# Designing a minibinder for a Shewanella orphan protein

The surface we are looking at belongs to an orphan protein from Shewanella, possibly to just one domain of it. It is a patch of loops and helices, where aromatic side chains lie among serines and charged groups. A 90-residue minibinder covers it with its first and fourth helices.

Here is the target: MRIFTLILLLTSFSSSAAFFGVHWGEDIDQYGELTKIDDYYKVVTNKLPEHILIAKQYELLQQPDNGLVKVSMISHEYSAFSDSFQHDYVALQDRLISNGFQTKEFRQSELSSYQCIFQGECVGMLWVGIDNDESMVVLEQKMNGRERSIIQLELKSHIFLSAN

And here is the starting binder: MDREALNALKFLIKAAISYAEVEMSGEAQEKFIKELKEILEKAKKAKTQEELIELWEELLKTAKEMLVEMGGDEHLKFIVDWIEEKKAEL

Here is the predicted structure of the unmutated complex.
């Protein structure tokens, strides 16, 4: 019983890192107040163990039997035309690549497209990465109104991807 | 040179090109797209604040001419007003 428990703890710590210092399969109540939404538990917080300065808010989703299965982040707002908007996106993308996510898709949509301007949701850069554990990350630049632009990150475990 | 203003200039030139591609036709469309692309190529090479200011003035002039051609179309006016607002921040 002791050896079995030790092996389980070691495998959990060595193989299940997500990003921001959280791990797939964790109970998320350690990070904030749980709320129930459909078949998930959710925590919304502005702080994680490896917090990044651009993050305004994180959202964690847990399945009752599988623990943490999804992490989302939205940034503080940028001026869409600032150098920091471009720079911070690339820096976060580089961090994800350095953490073992391999590029599966990269698109650079026209932010100046006439149609997206009137919808208020122009997408600039979109990047999709997959790691060795088959987790998938989507990193997007979104323009929300004329001056309100954000970076959005969604990271999904293979368990989440299999169910959706 | 104000890099945020340069980035906004390139963005709004592309917005005007996109409008012309979707909503205009014929000789007027070809003329305005050509003019806008020429402004965009100059913007890619701009190195001084004086060049930047001149290019903003060129864009506004061209966009206002497009607005006259399109009979004051509300969607184009939205873009022209945005150009005026950003230019005024220079």
């Amino acid at each position: 019983m002791r050896i079995f428990t030790l092996i389980l703890l070691l495998t959990s710590f060595s193989s299940s890192a997500a990003f921001f210092g959280v791990h797939w399969g964790e109970d998320i109540d350690q990070y904030g107040e749980l709320t129930k939404i459909d078949d998930y538990y959710k925590v919304v917080t502005n702080k994680l163990p490896e917090h990044i300065l651009i993050a305004k808010q994180y959202e964690l989703l847990q399945q009752p039997d599988n623990g943490l299965v999804k992490v989302s982040m939205i940034s503080h707002e940028y001026s869409a035309f600032s150098d920091s908007f471009q720079h911070d996106y690339v820096a976060l993308q580089d961090r994800l690549i350095s953490n073992g996510f391999q590029t599966k898709e990269f698109r650079q949509s026209e932010l100046s497209s006439y149609q997206c301007i009137f919808q208020g949701e122009c997408v600039g850069m979109l990047w999709v990465g997959i790691d060795n554990d088959e987790s998938m990350v989507v990193l997007e630049q979104k323009m929300n109104g004329r001056e309100r632009s954000i970076i959005q990150l969604e990271l999904k475990s293979h368990i989440f991807l299999s169910a959706n | 040179m104000d890099r945020e203003a340069l980035n906004a200039l390139k963005f709004l030139i592309k917005a005007a090109i996109s409008y012309a591609e979707v909503e205009m036709s014929g000789e007027a469309q070809e003329k305005f797209i050509k003019e806008l692309k020429e402004i965009l190529e100059k913007a890619k090479k701009a190195k001084t604040q004086e060049e930047l200011i001149e290019l903003w003035e060129e864009l506004l002039k061209t966009a206002k001419e497009m607005l006259v051609e399109m009979g004051g179309d509300e969607h184009l006016k939205f873009i022209v007003d945005w150009i005026e607002e950003k230019k005024a921040e220079l």

Binder helix 1 runs past the target's Asp83 and Phe81 toward Tyr114. Helix 4 lies alongside, meeting the target's Phe118, Arg146 and Glu147. All structures and binding effects here come from a computer model, and none is measured. Each mutant is built on the best design so far and compared with it.

## 1. Position 82

We begin with tryptophan 82 to glutamate, in helix 4. The tryptophan rests against the target's Phe81 and Arg146.

The substitution is predicted to weaken binding greatly, and we drop it. The model finds no reliable placement for the binder. A carboxylate could in principle pair with arginine, but it probably cannot replace the broad surface of the ring.

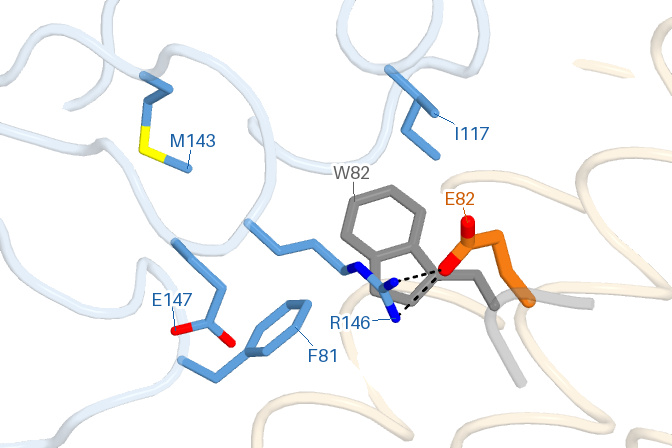
Tryptophan 82 to glutamate near the target's Phe81, Arg146 and Glu147, with the old side chain gray, the new one orange and target residues blue. Each close-up shows one of several predicted models, with close polar atoms joined by dashes; only those that persist from model to model count as bonds in the text.

## 2. Positions 11 and 30

Next come phenylalanine 11 to lysine and glutamate 30 to lysine. The phenylalanine, in helix 1, nestles among the target's Phe81, Leu111, Ser112, Ile117 and Met143. The glutamate, in helix 2, has no lasting target contact.

The calculation strongly disfavors the pair, and the binding geometry becomes uncertain. A charge in that largely hydrophobic site is the likelier cause, though the two changes are not separated.

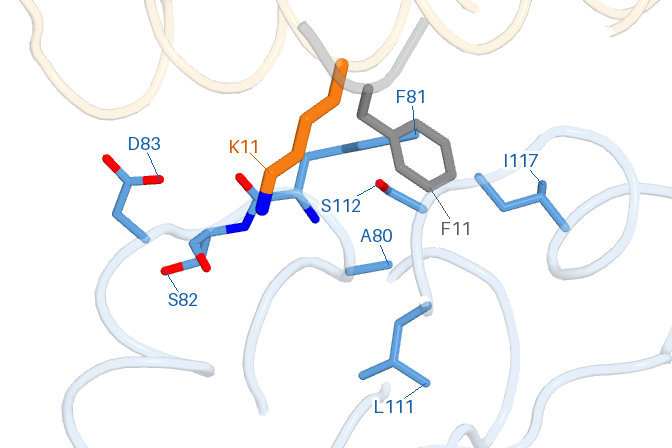
Phenylalanine 11 to lysine among the target's Phe81, Leu111, Ser112 and Ile117.

## 3. Positions 7 and 78

Now take asparagine 7 to tyrosine with phenylalanine 78 to tryptophan. The asparagine lies against the target's Phe81 and hydrogen-bonds to its backbone and to Asp83. The phenylalanine touches the target's Ile117, Phe118 and Arg146.

This mutant is predicted to bind worse, with no dependable structure to inspect. Lost hydrogen bonds or crowding by either larger ring could be responsible.

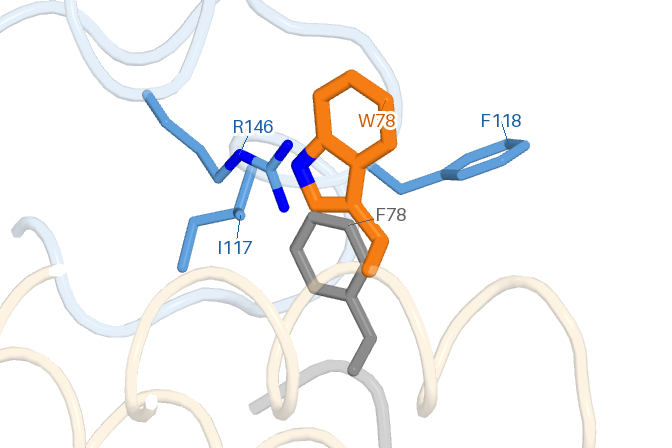
Phenylalanine 78 to tryptophan beside the target's Ile117, Phe118 and Arg146.

## 4. Position 8

What about alanine 8 to serine? The alanine's methyl group, on helix 1, sits against the target's Phe81.

The change is expected to hurt, and the binder's position is left unresolved. Serine adds only a hydroxyl, so perhaps this spot beside an aromatic ring is a poor home for a polar group.

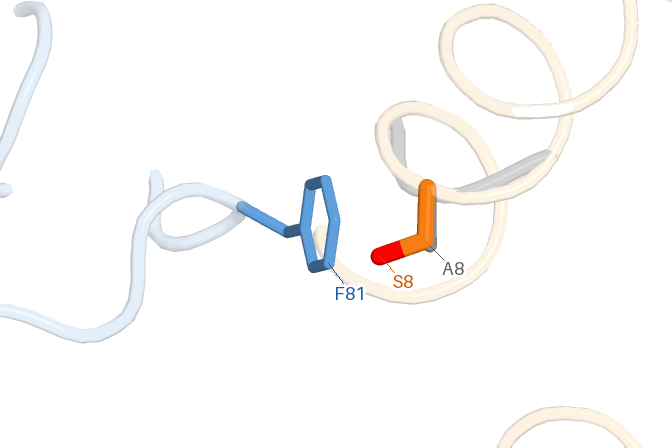
Alanine 8 to serine by the target's Phe81, with the mutant laid onto the earlier pose.

## 5. Positions 3 and 81

Here we have arginine 3 to histidine and aspartate 81 to proline. The arginine forms a salt bridge with the target's Asp83. The binder's aspartate, in helix 4, only grazes the target's Arg146.

Predicted binding is much worse, and no convincing complex emerges. Histidine is shorter and mostly uncharged, and proline tends to break helices, so either could be the cause.

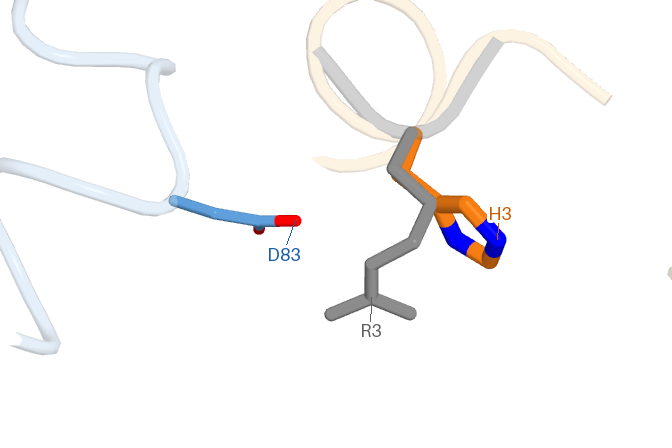
Arginine 3 to histidine near the target's Asp83, with the mutant overlaid on the earlier pose.

## 6. Positions 15 and 75

This mutant combines alanine 15 to glycine with histidine 75 to lysine. The alanine touches the target's Ser112. The histidine, in helix 4, contacts the target's Tyr114 and Phe118 and hydrogen-bonds to the tyrosine.

Together they are predicted to strengthen binding greatly, and both carry forward into the new best design so far. The glycine only brushes Ser112, while the lysine lies against Phe118. Lysine's long chain and positive tip can suit an aromatic face, and glycine may let helix 1 settle closer. The contacts alone do not explain the gain or tell us which substitution supplies it.

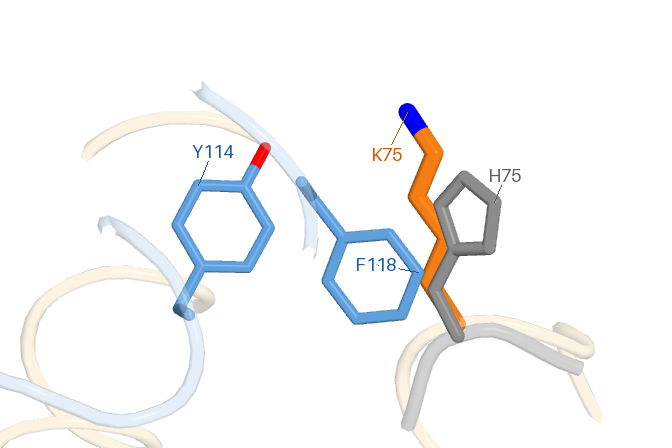
Histidine 75 to lysine beside the target's Tyr114 and Phe118.

## 7. Positions 79 and 85

Staying on helix 4, we try isoleucine 79 to glutamate and glutamate 85 to lysine. The isoleucine has no consistent target partner, while the glutamate forms a salt bridge with the target's Arg146.

The pair is expected to hurt badly. The new glutamate hydrogen-bonds to the target's Ser113 and Tyr114 backbone, but the bridge disappears, and binder Phe11 loses touch with the target's Leu111. Charge repulsion near Arg146, or the cost of burying glutamate, may outweigh the new bonds.

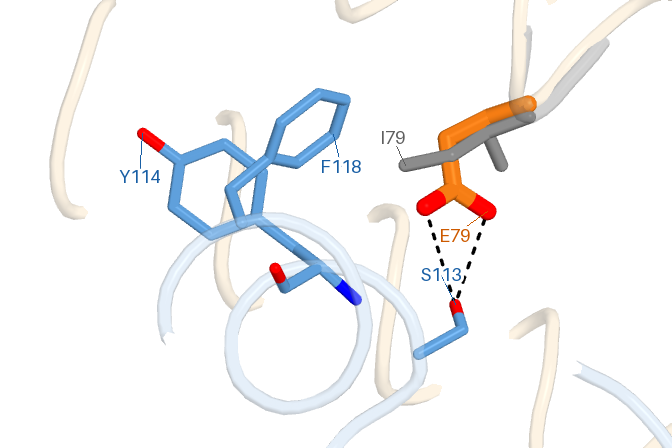
Isoleucine 79 to glutamate near the target's Ser113, Tyr114 and Phe118.

## 8. Positions 4 and 12

Back on helix 1, consider glutamate 4 to arginine with leucine 12 to methionine. The glutamate hydrogen-bonds to the target's Ser79 and lies against Phe81 and Ser82. The leucine makes no regular target contact.

This combination is heavily disfavored by the calculation, which cannot place the binder with confidence. Suspicion falls on the charge reversal at the interface, although the methionine may contribute.

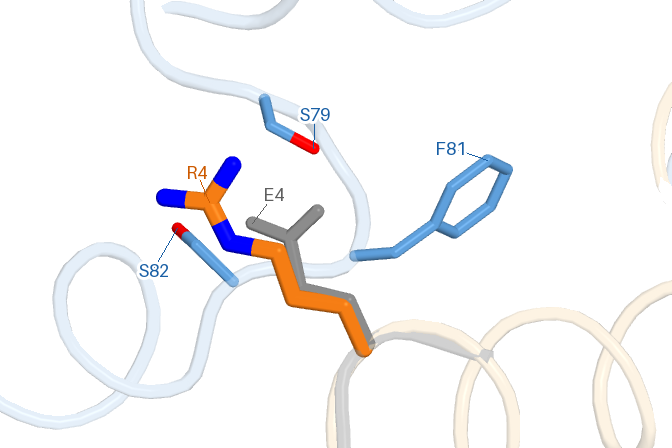
Glutamate 4 to arginine near the target's Ser79, Phe81 and Ser82, superimposed on the earlier pose.

## 9. Position 4

Now we change glutamate 4 to threonine, alone. Again we start from a side chain bonded to the target's Ser79 and touching Phe81 and Ser82.

The mutant is predicted to bind worse. Threonine still touches Phe81 and Ser82, but the Ser79 bond is gone, plausibly because it needs glutamate's reach and carboxylate. Elsewhere, binder Trp82 gains contact with the target's Phe81 and loses a hydrogen bond to Glu147.

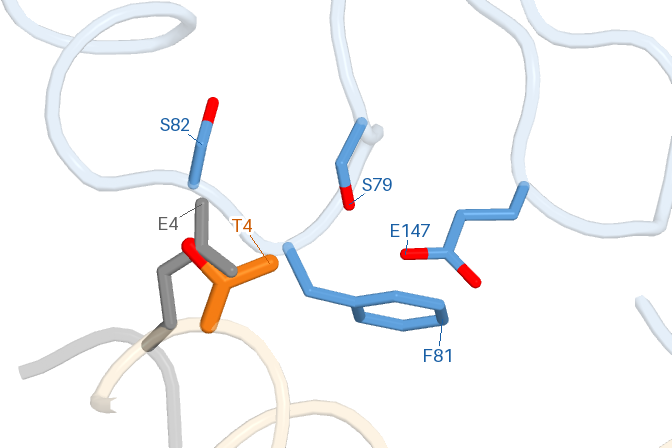
Glutamate 4 to threonine with the target's Ser79, Phe81, Ser82 and Glu147.

## 10. Positions 3 and 8

The next pair is arginine 3 to lysine and alanine 8 to methionine. The old residues supply the salt bridge to the target's Asp83 and a small contact with Phe81, respectively.

The calculation comes out strongly against it. Lysine keeps the charge yet hardly meets Asp83, and methionine lies against Phe81. Several hydrophobic contacts appear elsewhere, but the missing bridge or the bulk at position 8 may matter more.

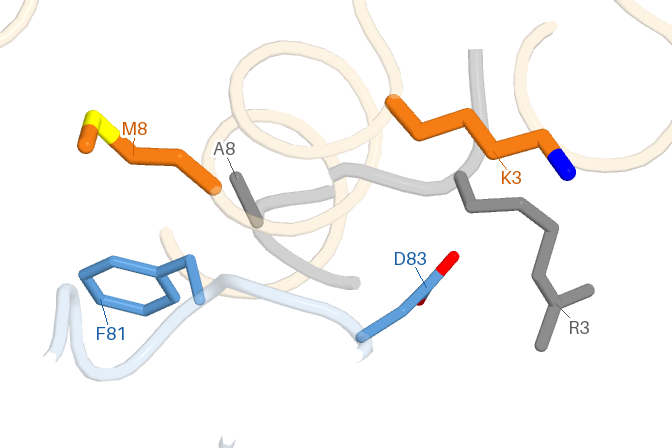
Arginine 3 to lysine and alanine 8 to methionine beside the target's Asp83 and Phe81.

## 11. Positions 3 and 4

Here arginine 3 to proline joins glutamate 4 to asparagine. These neighbors hold the target's Asp83 and Ser79 through a salt bridge and a hydrogen bond.

The substitutions are predicted to weaken binding sharply. Both links vanish, asparagine retains only the Ser82 contact, and binder Lys14 loses a salt bridge with the target's Glu110. The start of helix 1 seems to lose its polar anchoring, though we cannot divide the blame.

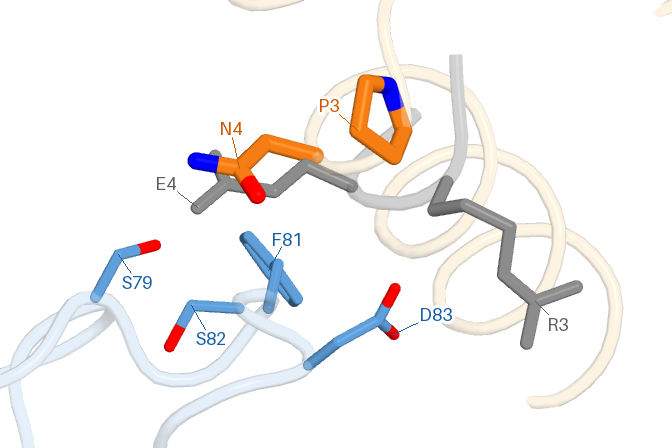
Arginine 3 to proline and glutamate 4 to asparagine near the target's Ser79, Phe81, Ser82 and Asp83.

## 12. Position 85

Now glutamate 85 to alanine trims the side chain that pairs with the target's Arg146.

This is expected to hurt. Alanine makes no stable target contact, and although binder Phe11 and Tyr19 pick up contacts elsewhere, they do not compensate. The salt bridge appears useful, which also fits mutant 7.

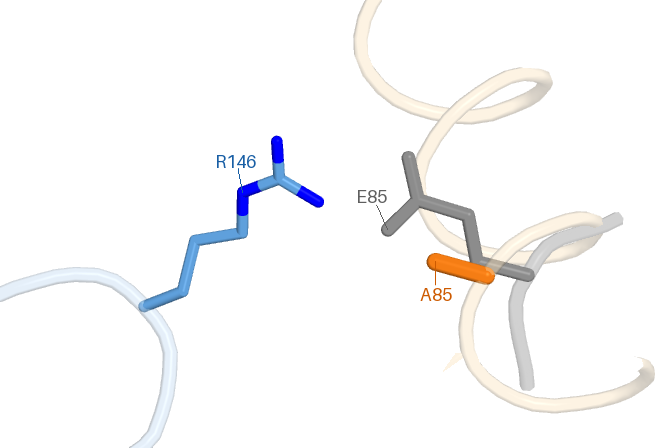
Glutamate 85 to alanine opposite the target's Arg146.

## 13. Position 8

Suppose we change alanine 8 to tyrosine, putting a ring where a methyl group meets the target's Phe81.

The mutant is predicted to bind far worse. The rings do touch, but binder Asn7, Lys14 and Phe78 lose their links to the target's Asp83, Glu110 and Ile117, respectively. Despite some new contacts, the larger side chain probably pushes the interface out of alignment.

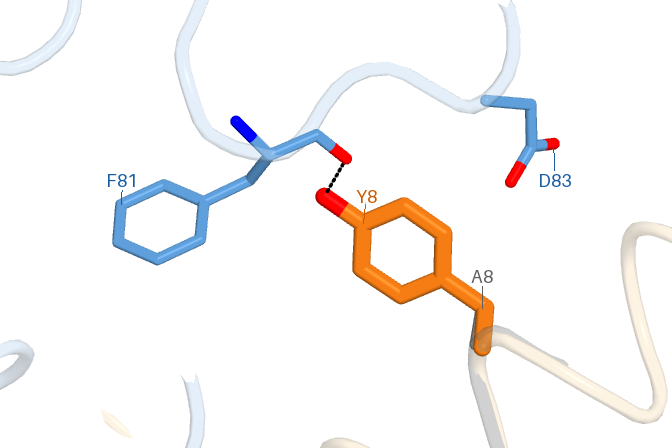
Alanine 8 to tyrosine near the target's Phe81 and Asp83, with the old binder laid onto the new pose.

## 14. Positions 4 and 11

This time it is glutamate 4 to glutamine and phenylalanine 11 to serine. The glutamate bonds to the target's Ser79, and the phenylalanine now sits among Phe81, Leu111, Ser112 and Met143.

Binding is predicted to weaken severely, and the model settles on no trustworthy arrangement. Serine would leave a hydrophobic site largely empty, but the charge lost at position 4 could also matter.

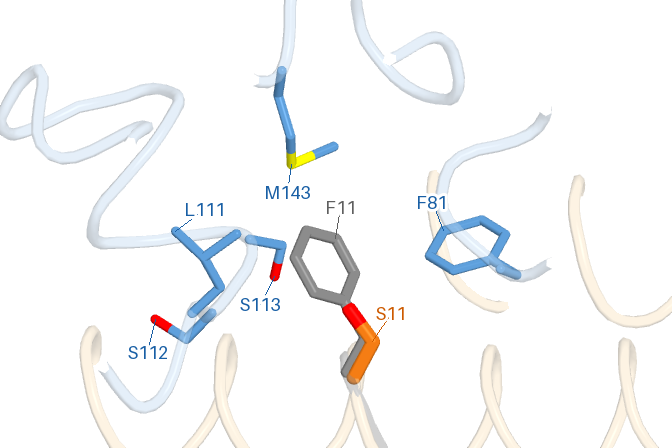
Phenylalanine 11 to serine near the target's Phe81, Leu111, Ser112 and Met143, overlaid on the earlier pose.

## 15. Position 4

With glutamate 4 to lysine, we swap only the residue that meets the target's Ser79, Phe81 and Ser82.

The calculation strongly disfavors it. Lysine finds no steady partner, and the binder shifts. Binder Arg3 loses the target's Asp83, and binder Asn7 lets go of Phe81. Glutamate seems to help position this whole end of the helix.

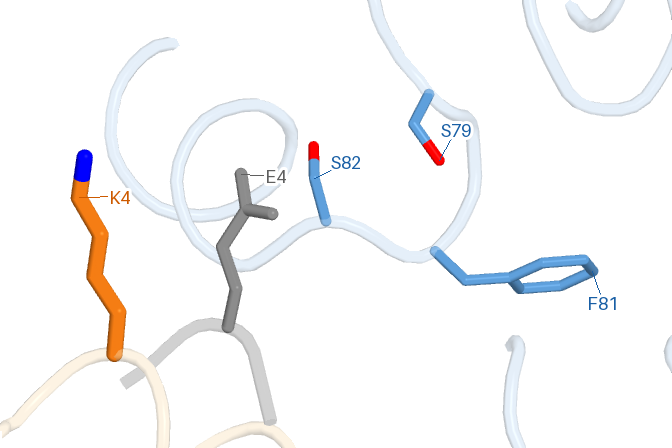
Glutamate 4 to lysine by the target's Ser79, Phe81 and Ser82.

## 16. Position 8

Next, alanine 8 to tryptophan again replaces the methyl group facing the target's Phe81.

It is expected to hurt a great deal, and no reliable complex results. Taken with serine, methionine and tyrosine, this suggests a tight space suited to something both small and nonpolar.

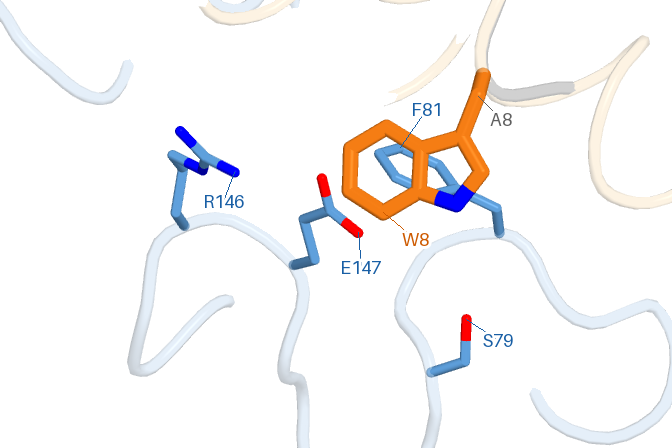
Alanine 8 to tryptophan near the target's Ser79, Phe81, Arg146 and Glu147, superimposed on the earlier pose.

## 17. Position 75

We turn to lysine 75 to asparagine. The lysine lies against the target's Phe118.

Predicted binding gets much worse. Asparagine touches both Tyr114 and Phe118, but binder Lys14 loses its bridge to the target's Glu110, and binder Trp82 loses packing against Glu147. The local contacts do not explain the drop. Lysine's length or charge may matter, which would fit its having a part in mutant 6's gain.

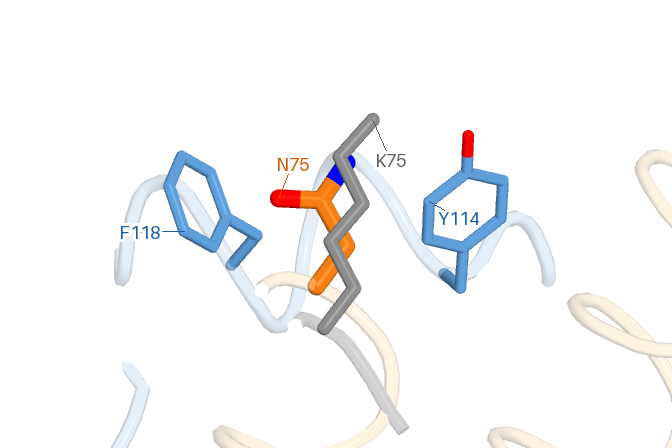
Lysine 75 to asparagine beside the target's Tyr114 and Phe118.

## 18. Position 78

Now consider phenylalanine 78 to tyrosine, on the ring that meets the target's Ile117, Phe118 and Arg146.

The calculation favors it, and we keep it. Tyrosine has the same partners, so the contacts offer no clear explanation. Its hydroxyl may suit the polar surroundings of Arg146 without tryptophan's bulk.

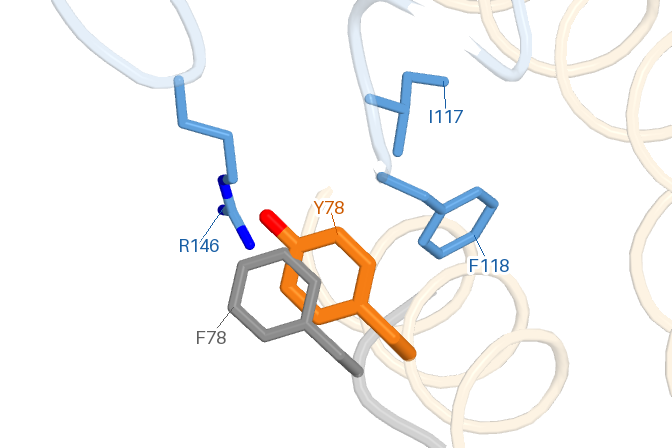
Phenylalanine 78 to tyrosine against the target's Ile117, Phe118 and Arg146.

## What the predictions favor

The best design overall carries alanine 15 to glycine, histidine 75 to lysine and phenylalanine 78 to tyrosine. It is predicted to bind far better than the start, with a confidently modelled interface in which binder Lys75 also hydrogen-bonds to the target's Tyr114.

Its sequence is: MDREALNALKFLIKGAISYAEVEMSGEAQEKFIKELKEILEKAKKAKTQEELIELWEELLKTAKEMLVEMGGDEKLKYIVDWIEEKKAEL

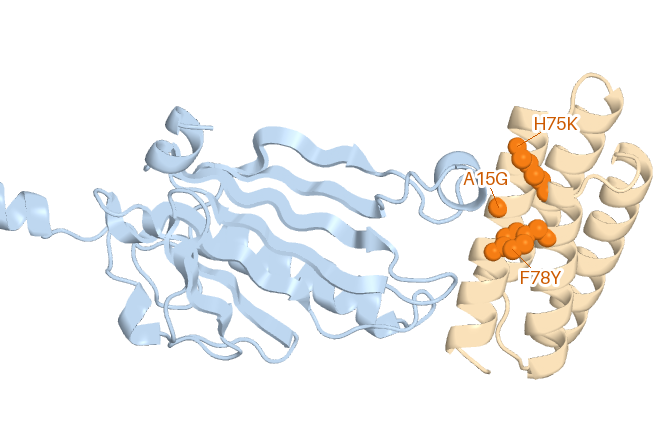
The final complex, with the target pale blue, the binder pale orange and the side chains changed from the start as orange spheres.

On helix 1, the predictions favor glutamate at position 4, reaching the target's Ser79, and a small, nonpolar alanine at 8, against Phe81. They also support arginine at 3 and asparagine at 7 for the target's Asp83, and phenylalanine at 11 for the hydrophobic site beside Leu111. Those three are changed only in pairs, so their evidence is weaker, as is the case for glycine at 15.

On helix 4, they favor lysine at 75 by the target's Tyr114 and Phe118, tyrosine at 78 against Ile117 and Phe118, tryptophan at 82 against Arg146 and Glu147, and glutamate at 85 to pair with Arg146.

They argue against bulk or polarity at position 8, a positive charge at 4, breaking the salt bridges, and trading the rings at 11 or 82 for charged or small polar groups. In these models, a new contact seldom pays for disturbing the ones already there.